Biochemist: Which surface of the target does this binder cover?

Structural biologist: A largely helical face, rich in aromatic side chains and bordered by charged ones. The target is a sigma factor from Odoribacter splanchnicus, possibly just one domain, and the 92-residue minibinder meets it with its second and third helices. All structures and outcomes here are computed, so stronger or weaker describes a prediction, never a measured affinity.

Biochemist: Here are the sequences.

Target: MSFSSTDEYQKFETLFKQYYSGLVVYASRFTGNTENAEDFVHDLFIHIWEDNRILGTDHIKAYLFRNIQ

Starting binder: SSEIEIIESEIESFQETVNSAIESGSLNPKKIKKLYRRLLRLILAVLRFQVKTEEAELSKEEKSVLRPKILKAKNAVESILLALVEAEKENQ

Here is the predicted structure of the unmutated complex.
């Protein structure tokens, strides 16, 4: 799977808009502040894009869970 | 200057970089991957700004100024994405 088509880009945008704010709230519990949580979530979406995959909610939660420090 | 104006300036600069790389014929897989990574950072900056703008307690007038700028920025990064996709296919 890649972001080589308009359809794949639209799925990525939809996923970001749907989950971004909730993921920031969730991540802030371990980062201690909103700015760091936003950076963490931003990096998460970079990894999703670079793997050329659009995955469901469970995969996004798994990425977030694995990157909790 | 405002965050959206910074994003707009970075998109314009990046578009020039992409156009130059395509015209020069200097694209290889490593350069294309680097350009995709830079594009992704801009896409995410635009999307983050869009989400924050819609969630913010901004006046109707402030949102009416920002929304067209956000749309223009989104269209610009999508256009650059399509150009990179086409350039990648042509360098096979």
């Amino acid at each position: 799977m890649s972001f080589s088509s308009t359809d794949e880009y639209q799925k990525f945008e939809t996923l970001f808009k749907q989950y971004y704010s909730g993921l920031v709230v969730y991540a802030s519990r371990f980062t201690g502040n909103t700015e760091n949580a936003e950076d963490f979530v931003h990096d998460l979406f970079i990894h999703i894009w670079e793997d050329n995959r659009i995955l469901g909610t469970d995969h996004i939660k798994a990425y977030l869970f694995r990157n909790i420090q | 200057s405002s965050e959206i104006e910074i994003i707009e300036s970075e998109i314009e600069s990046f578009q020039e970089t992409v156009n130059s790389a395509i015209e020069s014929g200097s694209l290889n897989p490593k350069k294309i991957k680097k350009l995709y990574r830079r594009l992704l950072r801009l896409i995410l900056a635009v999307l983050r700004f869009q989400v924050k703008t819609e969630e913010a307690e901004l006046s109707k007038e402030e949102k009416s100024v920002l929304r067209p700028k956000i749309l223009k920025a989104k269209n610009a990064v999508e256009s650059i994405l399509l150009a990179l996709v086409e350039a990648e296919k042509e360098n096979q």

Each design alters the best design so far and is compared with it. What does E78K do?

Structural biologist: It is predicted to bind more tightly, and is kept. The binder's Glu78, on helix 3, lies against target Tyr9 but close to the negative Glu13. Lysine preserves the tyrosine contact and probably helps by removing that repulsion.

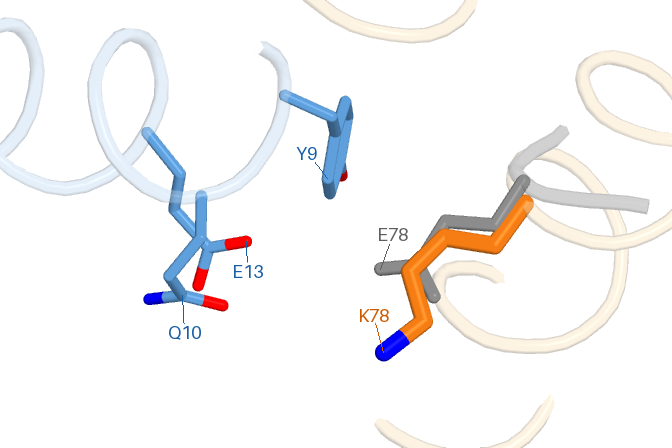
E78K near target Tyr9, Gln10 and Glu13, with the old side chain gray, the new one orange and target residues blue. Throughout, dashed lines are the polar contacts of just the one model drawn; the discussion ignores those that don't recur across predictions.

Biochemist: What about R48F+E55D+L82Q?

Structural biologist: Predicted binding is weaker. On helix 2, Phe48 still meets target Tyr20, but the shorter Asp55 loses the hydrogen bond to target Ser21, and the binder's Lys52 loses its salt bridge to target Glu38. Position 82 remains peripheral. The losses could reflect any of these substitutions.

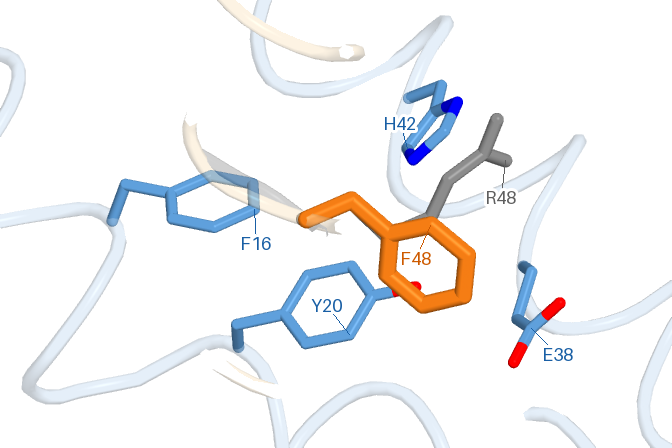
R48F with target Phe16, Tyr20, Glu38 and His42.

Biochemist: And R37L+E55L+V77F?

Structural biologist: Predicted binding is far weaker, with no reliable placement of the binder. Leucines can supply neither Arg37's salt bridge to target Glu50 nor Glu55's hydrogen bond to target Ser21, and position 77 gains bulk beside target Tyr9. Their effects cannot be separated.

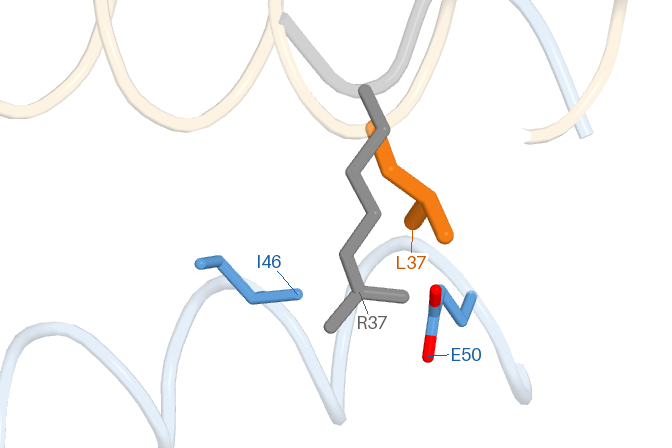
R37L with target Ile46 and Glu50.

Biochemist: How does Y36Q fare?

Structural biologist: This design is predicted to bind more tightly and carries forward. Tyr36, on helix 2, only grazes target Met1. Glutamine rests against that residue and hydrogen-bonds to its backbone, suggesting that a flexible amide suits the target's N-terminal loop.

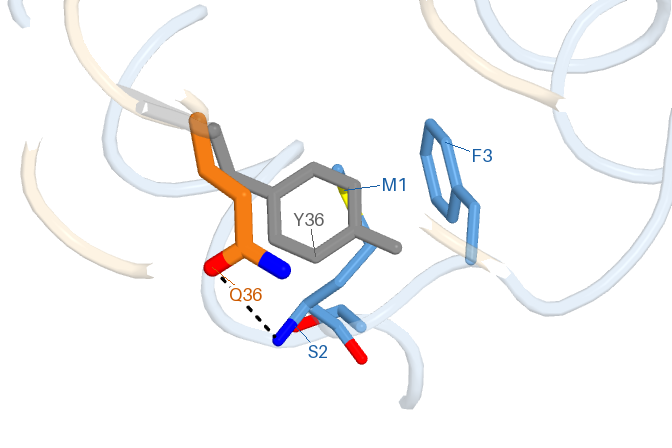
Y36Q with target Met1, Ser2 and Phe3.

Biochemist: What happens with E88W?

Structural biologist: Predicted binding is essentially unchanged, so Glu88 stays on helix 3. Tryptophan keeps the contact with target Met1 but gives up the hydrogen bond to its backbone. The larger nonpolar surface may offset that loss.

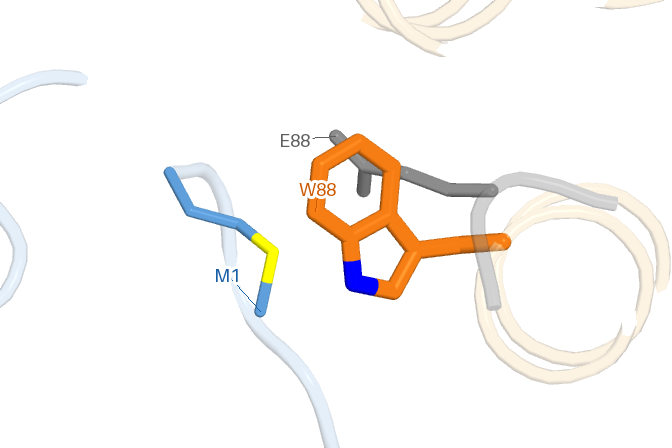
E88W beside target Met1.

Biochemist: And K74L?

Structural biologist: Predicted binding is about the same, and it is not adopted. Lys74, on helix 3, forms a salt bridge with target Glu13 but also sits near the positive Lys17. Leucine, which just brushes target Tyr9 and Glu13, removes attraction and repulsion together, and these may cancel.

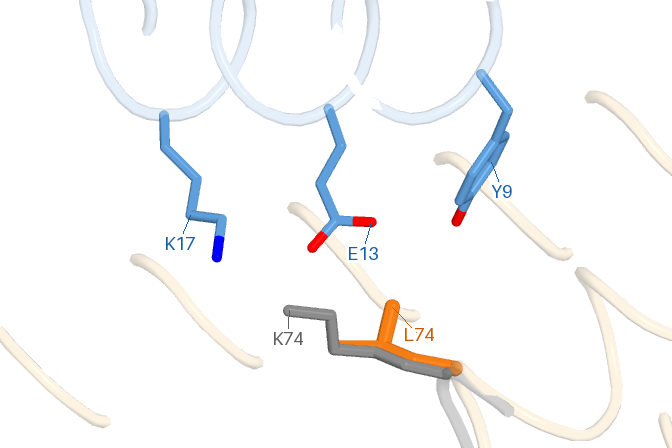
K74L with target Tyr9, Glu13 and Lys17.

Biochemist: What does L44T+K78F+V85H give?

Structural biologist: Much weaker predicted binding. Leu44, on helix 2, nestles among target Phe12, Phe16 and His42. Threonine retains these neighbors and hydrogen-bonds to the histidine, Phe78 still meets target Tyr9, and position 85 moves from target Ser4 to Ser2 and Ser5. The contacts don't explain the drop, though a smaller, polar residue among aromatic rings is one suspect.

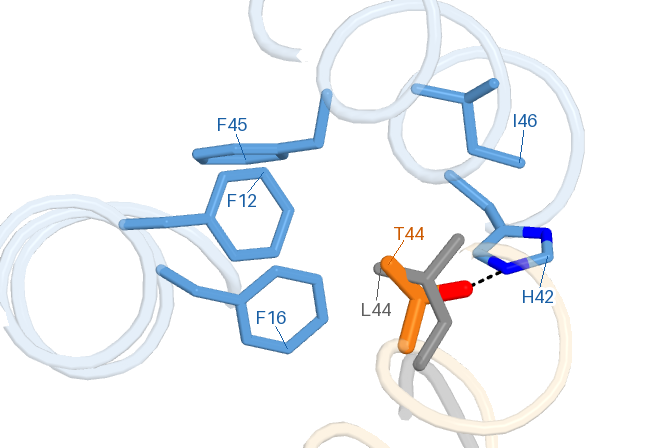
L44T with target Phe12, Phe16, His42, Phe45 and Ile46.

Biochemist: What about L47K?

Structural biologist: It is predicted to bind far more weakly, and no dependable complex emerges. Leu47, on helix 2, fits against target Phe12, Glu13 and Phe16. Despite the nearby glutamate, lysine probably fits this largely nonpolar spot poorly.

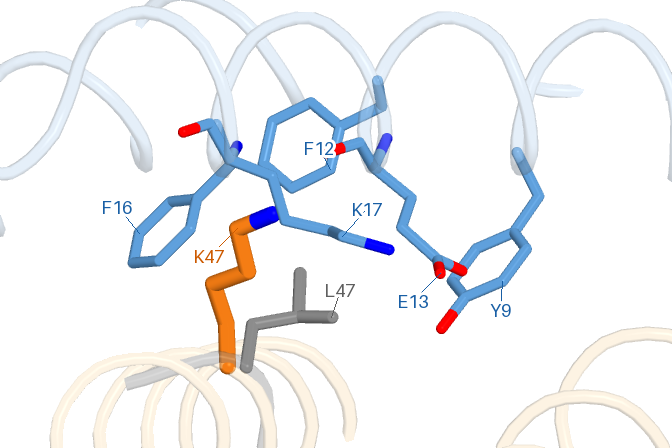
L47K laid onto the earlier design's pose, with target Phe12, Glu13 and Phe16.

Biochemist: And L40I+A56S+L81I?

Structural biologist: Predicted binding is stronger, making this the best design so far. On helix 2, Ile40 adds target Phe12 to the leucine's contacts with Ile46 and Trp49. On helix 3, Ile81 keeps target Tyr9 and trades Met1 and Trp49 for Thr6. Ser56, in a loop, makes no lasting contact. The binder's Ile32 and Leu35 also now meet target Phe3, while Gln36 bonds to the backbone of target Ser2. Better packing plausibly helps, but the credit belongs to the set.

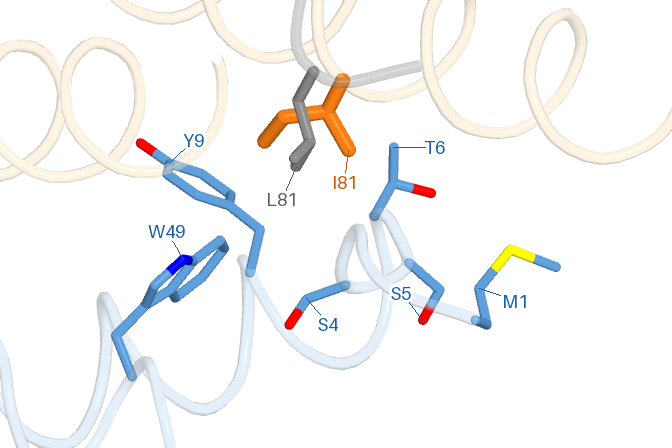
L81I with target Met1, Thr6, Tyr9 and Trp49.

Biochemist: What does R37K do?

Structural biologist: Predicted binding is much weaker. Arg37 has no stable target partner by this stage. Lysine forms a salt bridge with target Asp39, but the binder shifts, its Ile32 and Leu35 leave target Phe3, and Gln36 loses its backbone bond. The rearrangement seems to cost more than the bridge provides.

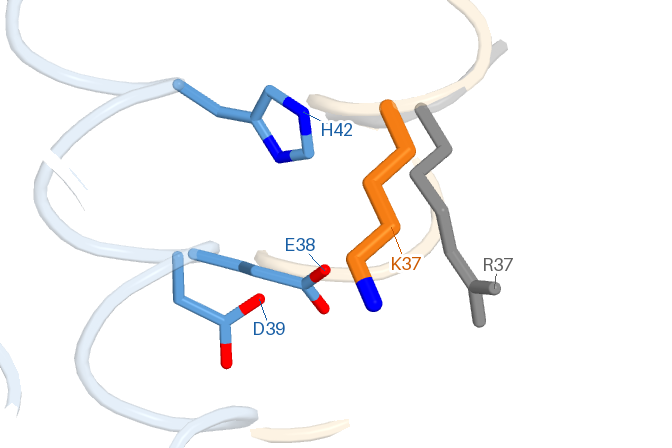
R37K with target Glu38, Asp39 and His42, the old binder laid onto the new pose.

Biochemist: How about R41H?

Structural biologist: That design is predicted to bind more weakly. Arg41, on helix 2, lacks a consistent partner, whereas histidine reaches target Ile46. Yet the same contacts with target Phe3 and Ser2 disappear, which may outweigh the local gain.

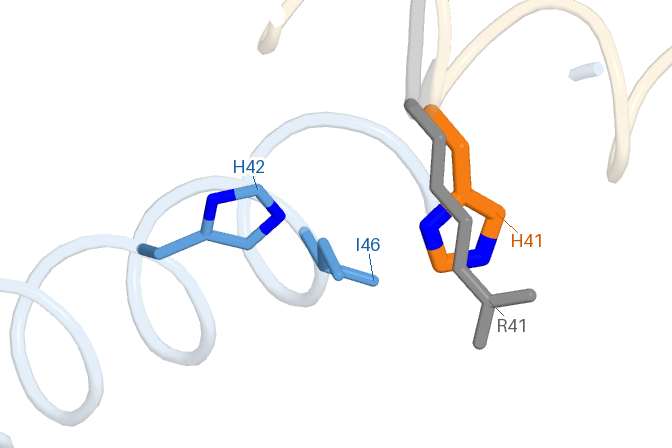
R41H with target His42 and Ile46.

Biochemist: And L47E?

Structural biologist: Predicted binding is far weaker. Glutamate gains a hydrogen bond to target Tyr9 and keeps Phe16, but loses Phe12 and brings negative charge close to Glu13. With lysine also unfavorable, this site appears to dislike either charge.

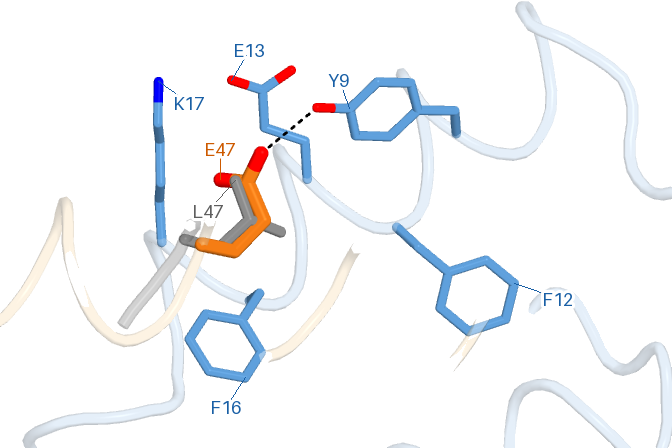
L47E with target Tyr9, Phe12, Glu13 and Phe16.

Biochemist: What comes of L35I+R37K+Q50S+K74I?

Structural biologist: The combination is predicted to bind more tightly and is carried forward. Ile74 settles against target Tyr9, replacing lysine's mixed charge interactions, and the binder's Lys78 gains a hydrogen bond to target Gln10. Ile35 keeps target Phe3, Ser50 largely withdraws from target Lys17, and Lys37 has no regular partner. No substitution can be singled out, but R37K's earlier penalty evidently depends on context.

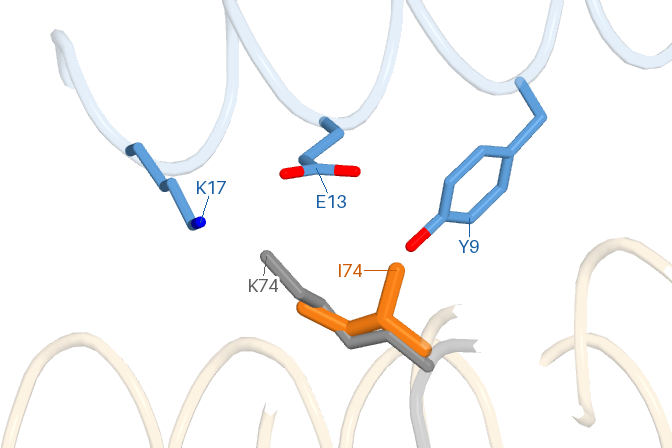
K74I with target Tyr9, Glu13 and Lys17.

Biochemist: What about I40E?

Structural biologist: Predicted binding becomes much weaker, and the binder's position is uncertain. Isoleucine covers target Phe12, Ile46 and Trp49. Burying a carboxylate there would strip away its water with little compensation, a likely cause.

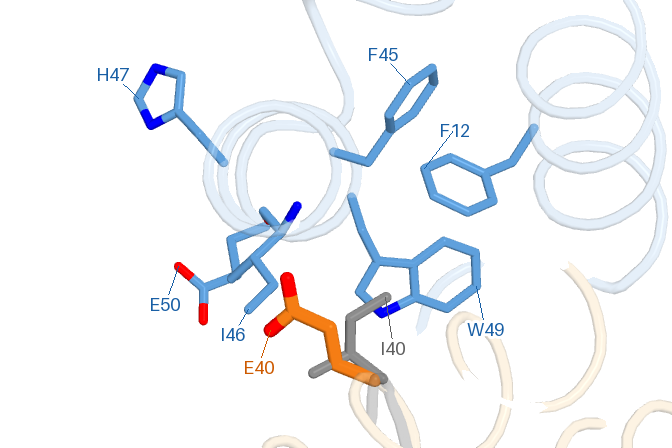
I40E laid onto the earlier design's pose, with target Phe12, Ile46 and Trp49.

Biochemist: And E55D+V77I+K89R?

Structural biologist: Predicted binding hardly moves, so the best design so far stands. Asp55 keeps the hydrogen bond to target Ser21 this time, so aspartate can reach it. Ile77 sits more closely against target Tyr9, and Arg89 meets target Met1 as lysine does. The binder's Arg48 loses a hydrogen bond to target Tyr20, perhaps offsetting any gain.

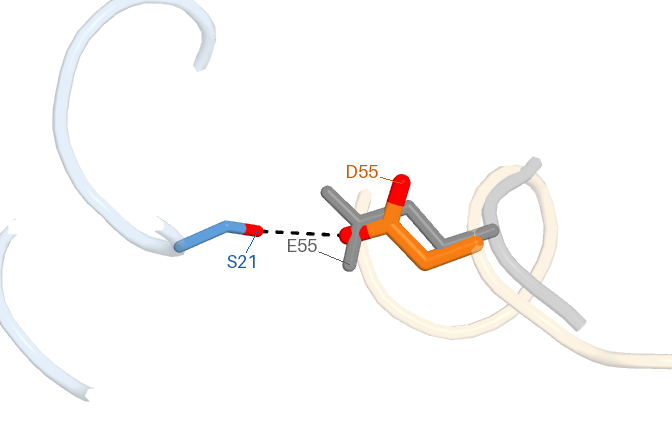
E55D beside target Ser21.

Biochemist: How does L84F fare?

Structural biologist: It is predicted to bind more weakly. Leu84, on helix 3, touches target Phe3, while phenylalanine finds no lasting contact. The binder's Ile32 and Ile35 lose Phe3 too, so the larger ring may disturb how that loop is seated.

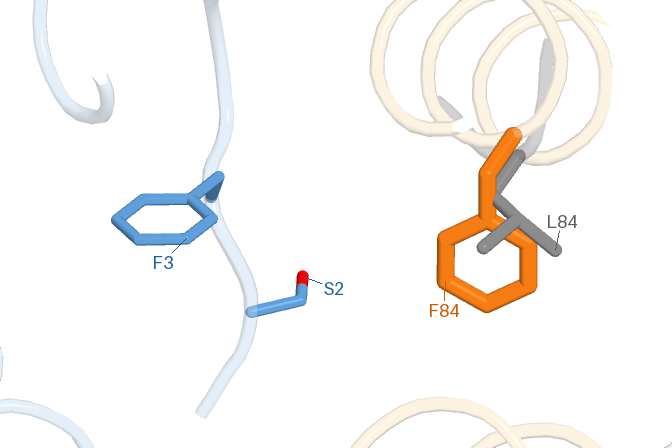
L84F with target Ser2 and Phe3.

Biochemist: And L47I?

Structural biologist: Predicted binding is far weaker, with no trustworthy arrangement of the complex. Isoleucine matches leucine in size and nonpolar character but branches closer to the backbone. The fit against target Phe12, Glu13 and Phe16 therefore seems to depend on shape as well as charge.

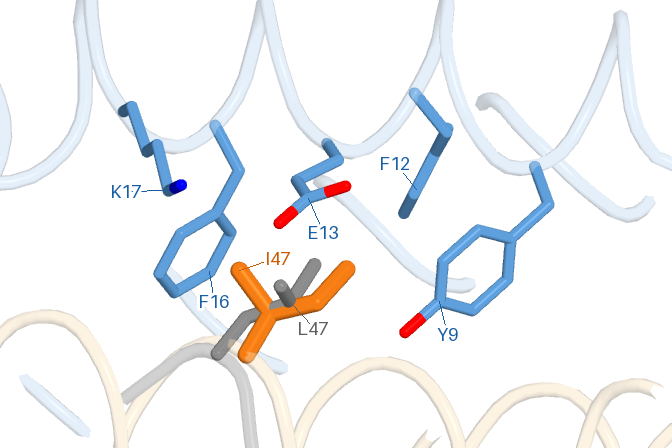
L47I with target Phe12, Glu13 and Phe16.

Biochemist: What does I40L do?

Structural biologist: Restoring leucine makes predicted binding weaker. It touches the same target Phe12, Ile46 and Trp49, but target Phe3 exchanges the binder's Ile32 and Ile35 for Ile43 and Ile81, and Gln36 loses its backbone bond. This isolates a preference for isoleucine here, possibly acting through the target's loop.

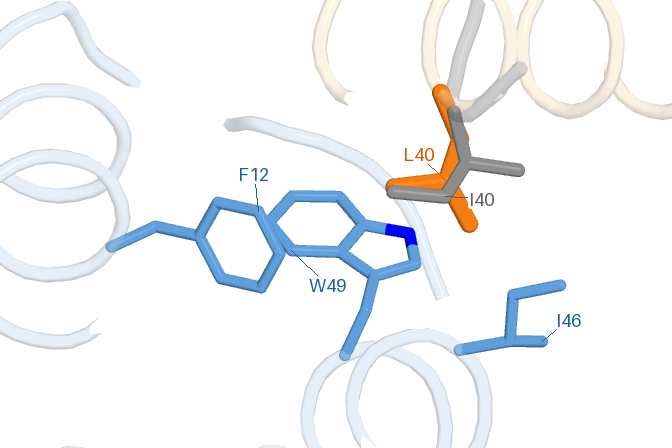
I40L with target Phe12, Ile46 and Trp49.

Biochemist: And Q36M+I81M+E88L?

Structural biologist: The design is predicted to bind much more weakly and yields no convincing pose. Gln36 and Glu88 both hydrogen-bond to target Ser2, which their nonpolar replacements cannot match. Methionine also replaces the isoleucine against target Thr6 and Tyr9, so the cause is unresolved.

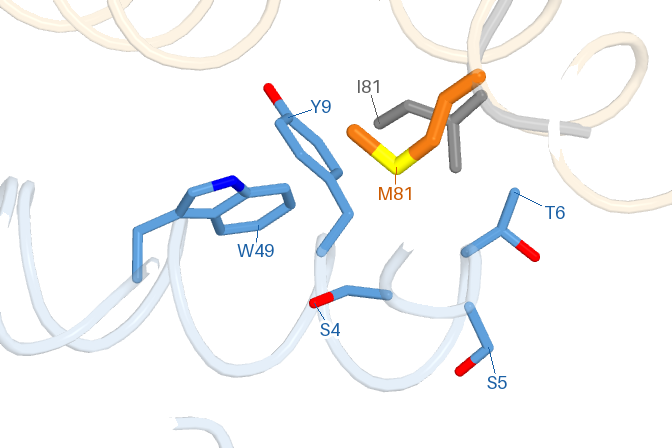
I81M laid onto the earlier design's pose, with target Thr6, Tyr9 and Trp49.

Biochemist: Which design is best overall?

Structural biologist: The one combining E78K, Y36Q, L40I+A56S+L81I and L35I+R37K+Q50S+K74I. It is predicted to bind far more tightly than the starting binder, with a confidently modelled interface.

Final binder: SSEIEIIESEIESFQETVNSAIESGSLNPKKIKKIQKRLIRLILAVLRFSVKTEESELSKEEKSVLRPKILKAINAVKSIILALVEAEKENQ

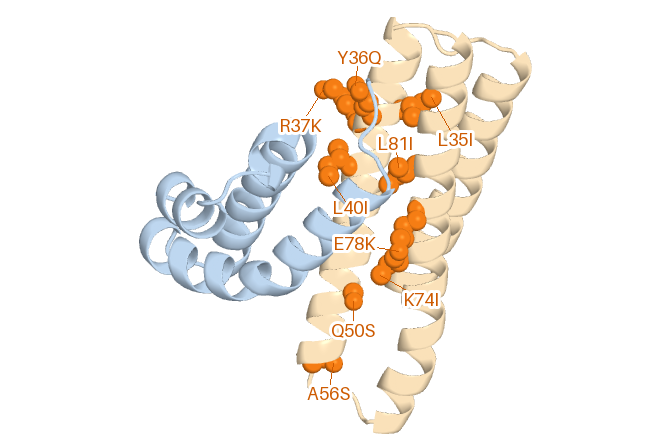
The final complex, with the target pale blue, the binder pale orange and side chains that differ from the start as orange spheres.

Biochemist: So what does this target want from a binder?

Structural biologist: The predictions favor a closely fitted nonpolar core. The binder's Ile40, Ile43, Leu44 and Leu47 cover the patch formed by target Phe12, Phe16, Ile46 and Trp49, with isoleucine preferred at 40 and leucine at 47. Alongside, Ile74, Lys78 and Ile81 lie against target Tyr9.

At the target's N-terminal loop, the favored design surrounds Phe3 with aliphatic residues at binder positions 32, 35, 84 and 85, while Gln36 and Glu88 hydrogen-bond to the backbone, although 88 tolerates tryptophan. At the other edge, the binder's Arg48 and Lys52 pair with target Glu38, and Glu55 bonds to target Ser21, though their individual worth is untested.

The predictions argue against charge at binder positions 40 and 47, acidic side chains near target Glu13, and an aromatic ring at 84. They also disfavor gaining a local contact at the expense of the hold on target Ser2 and Phe3.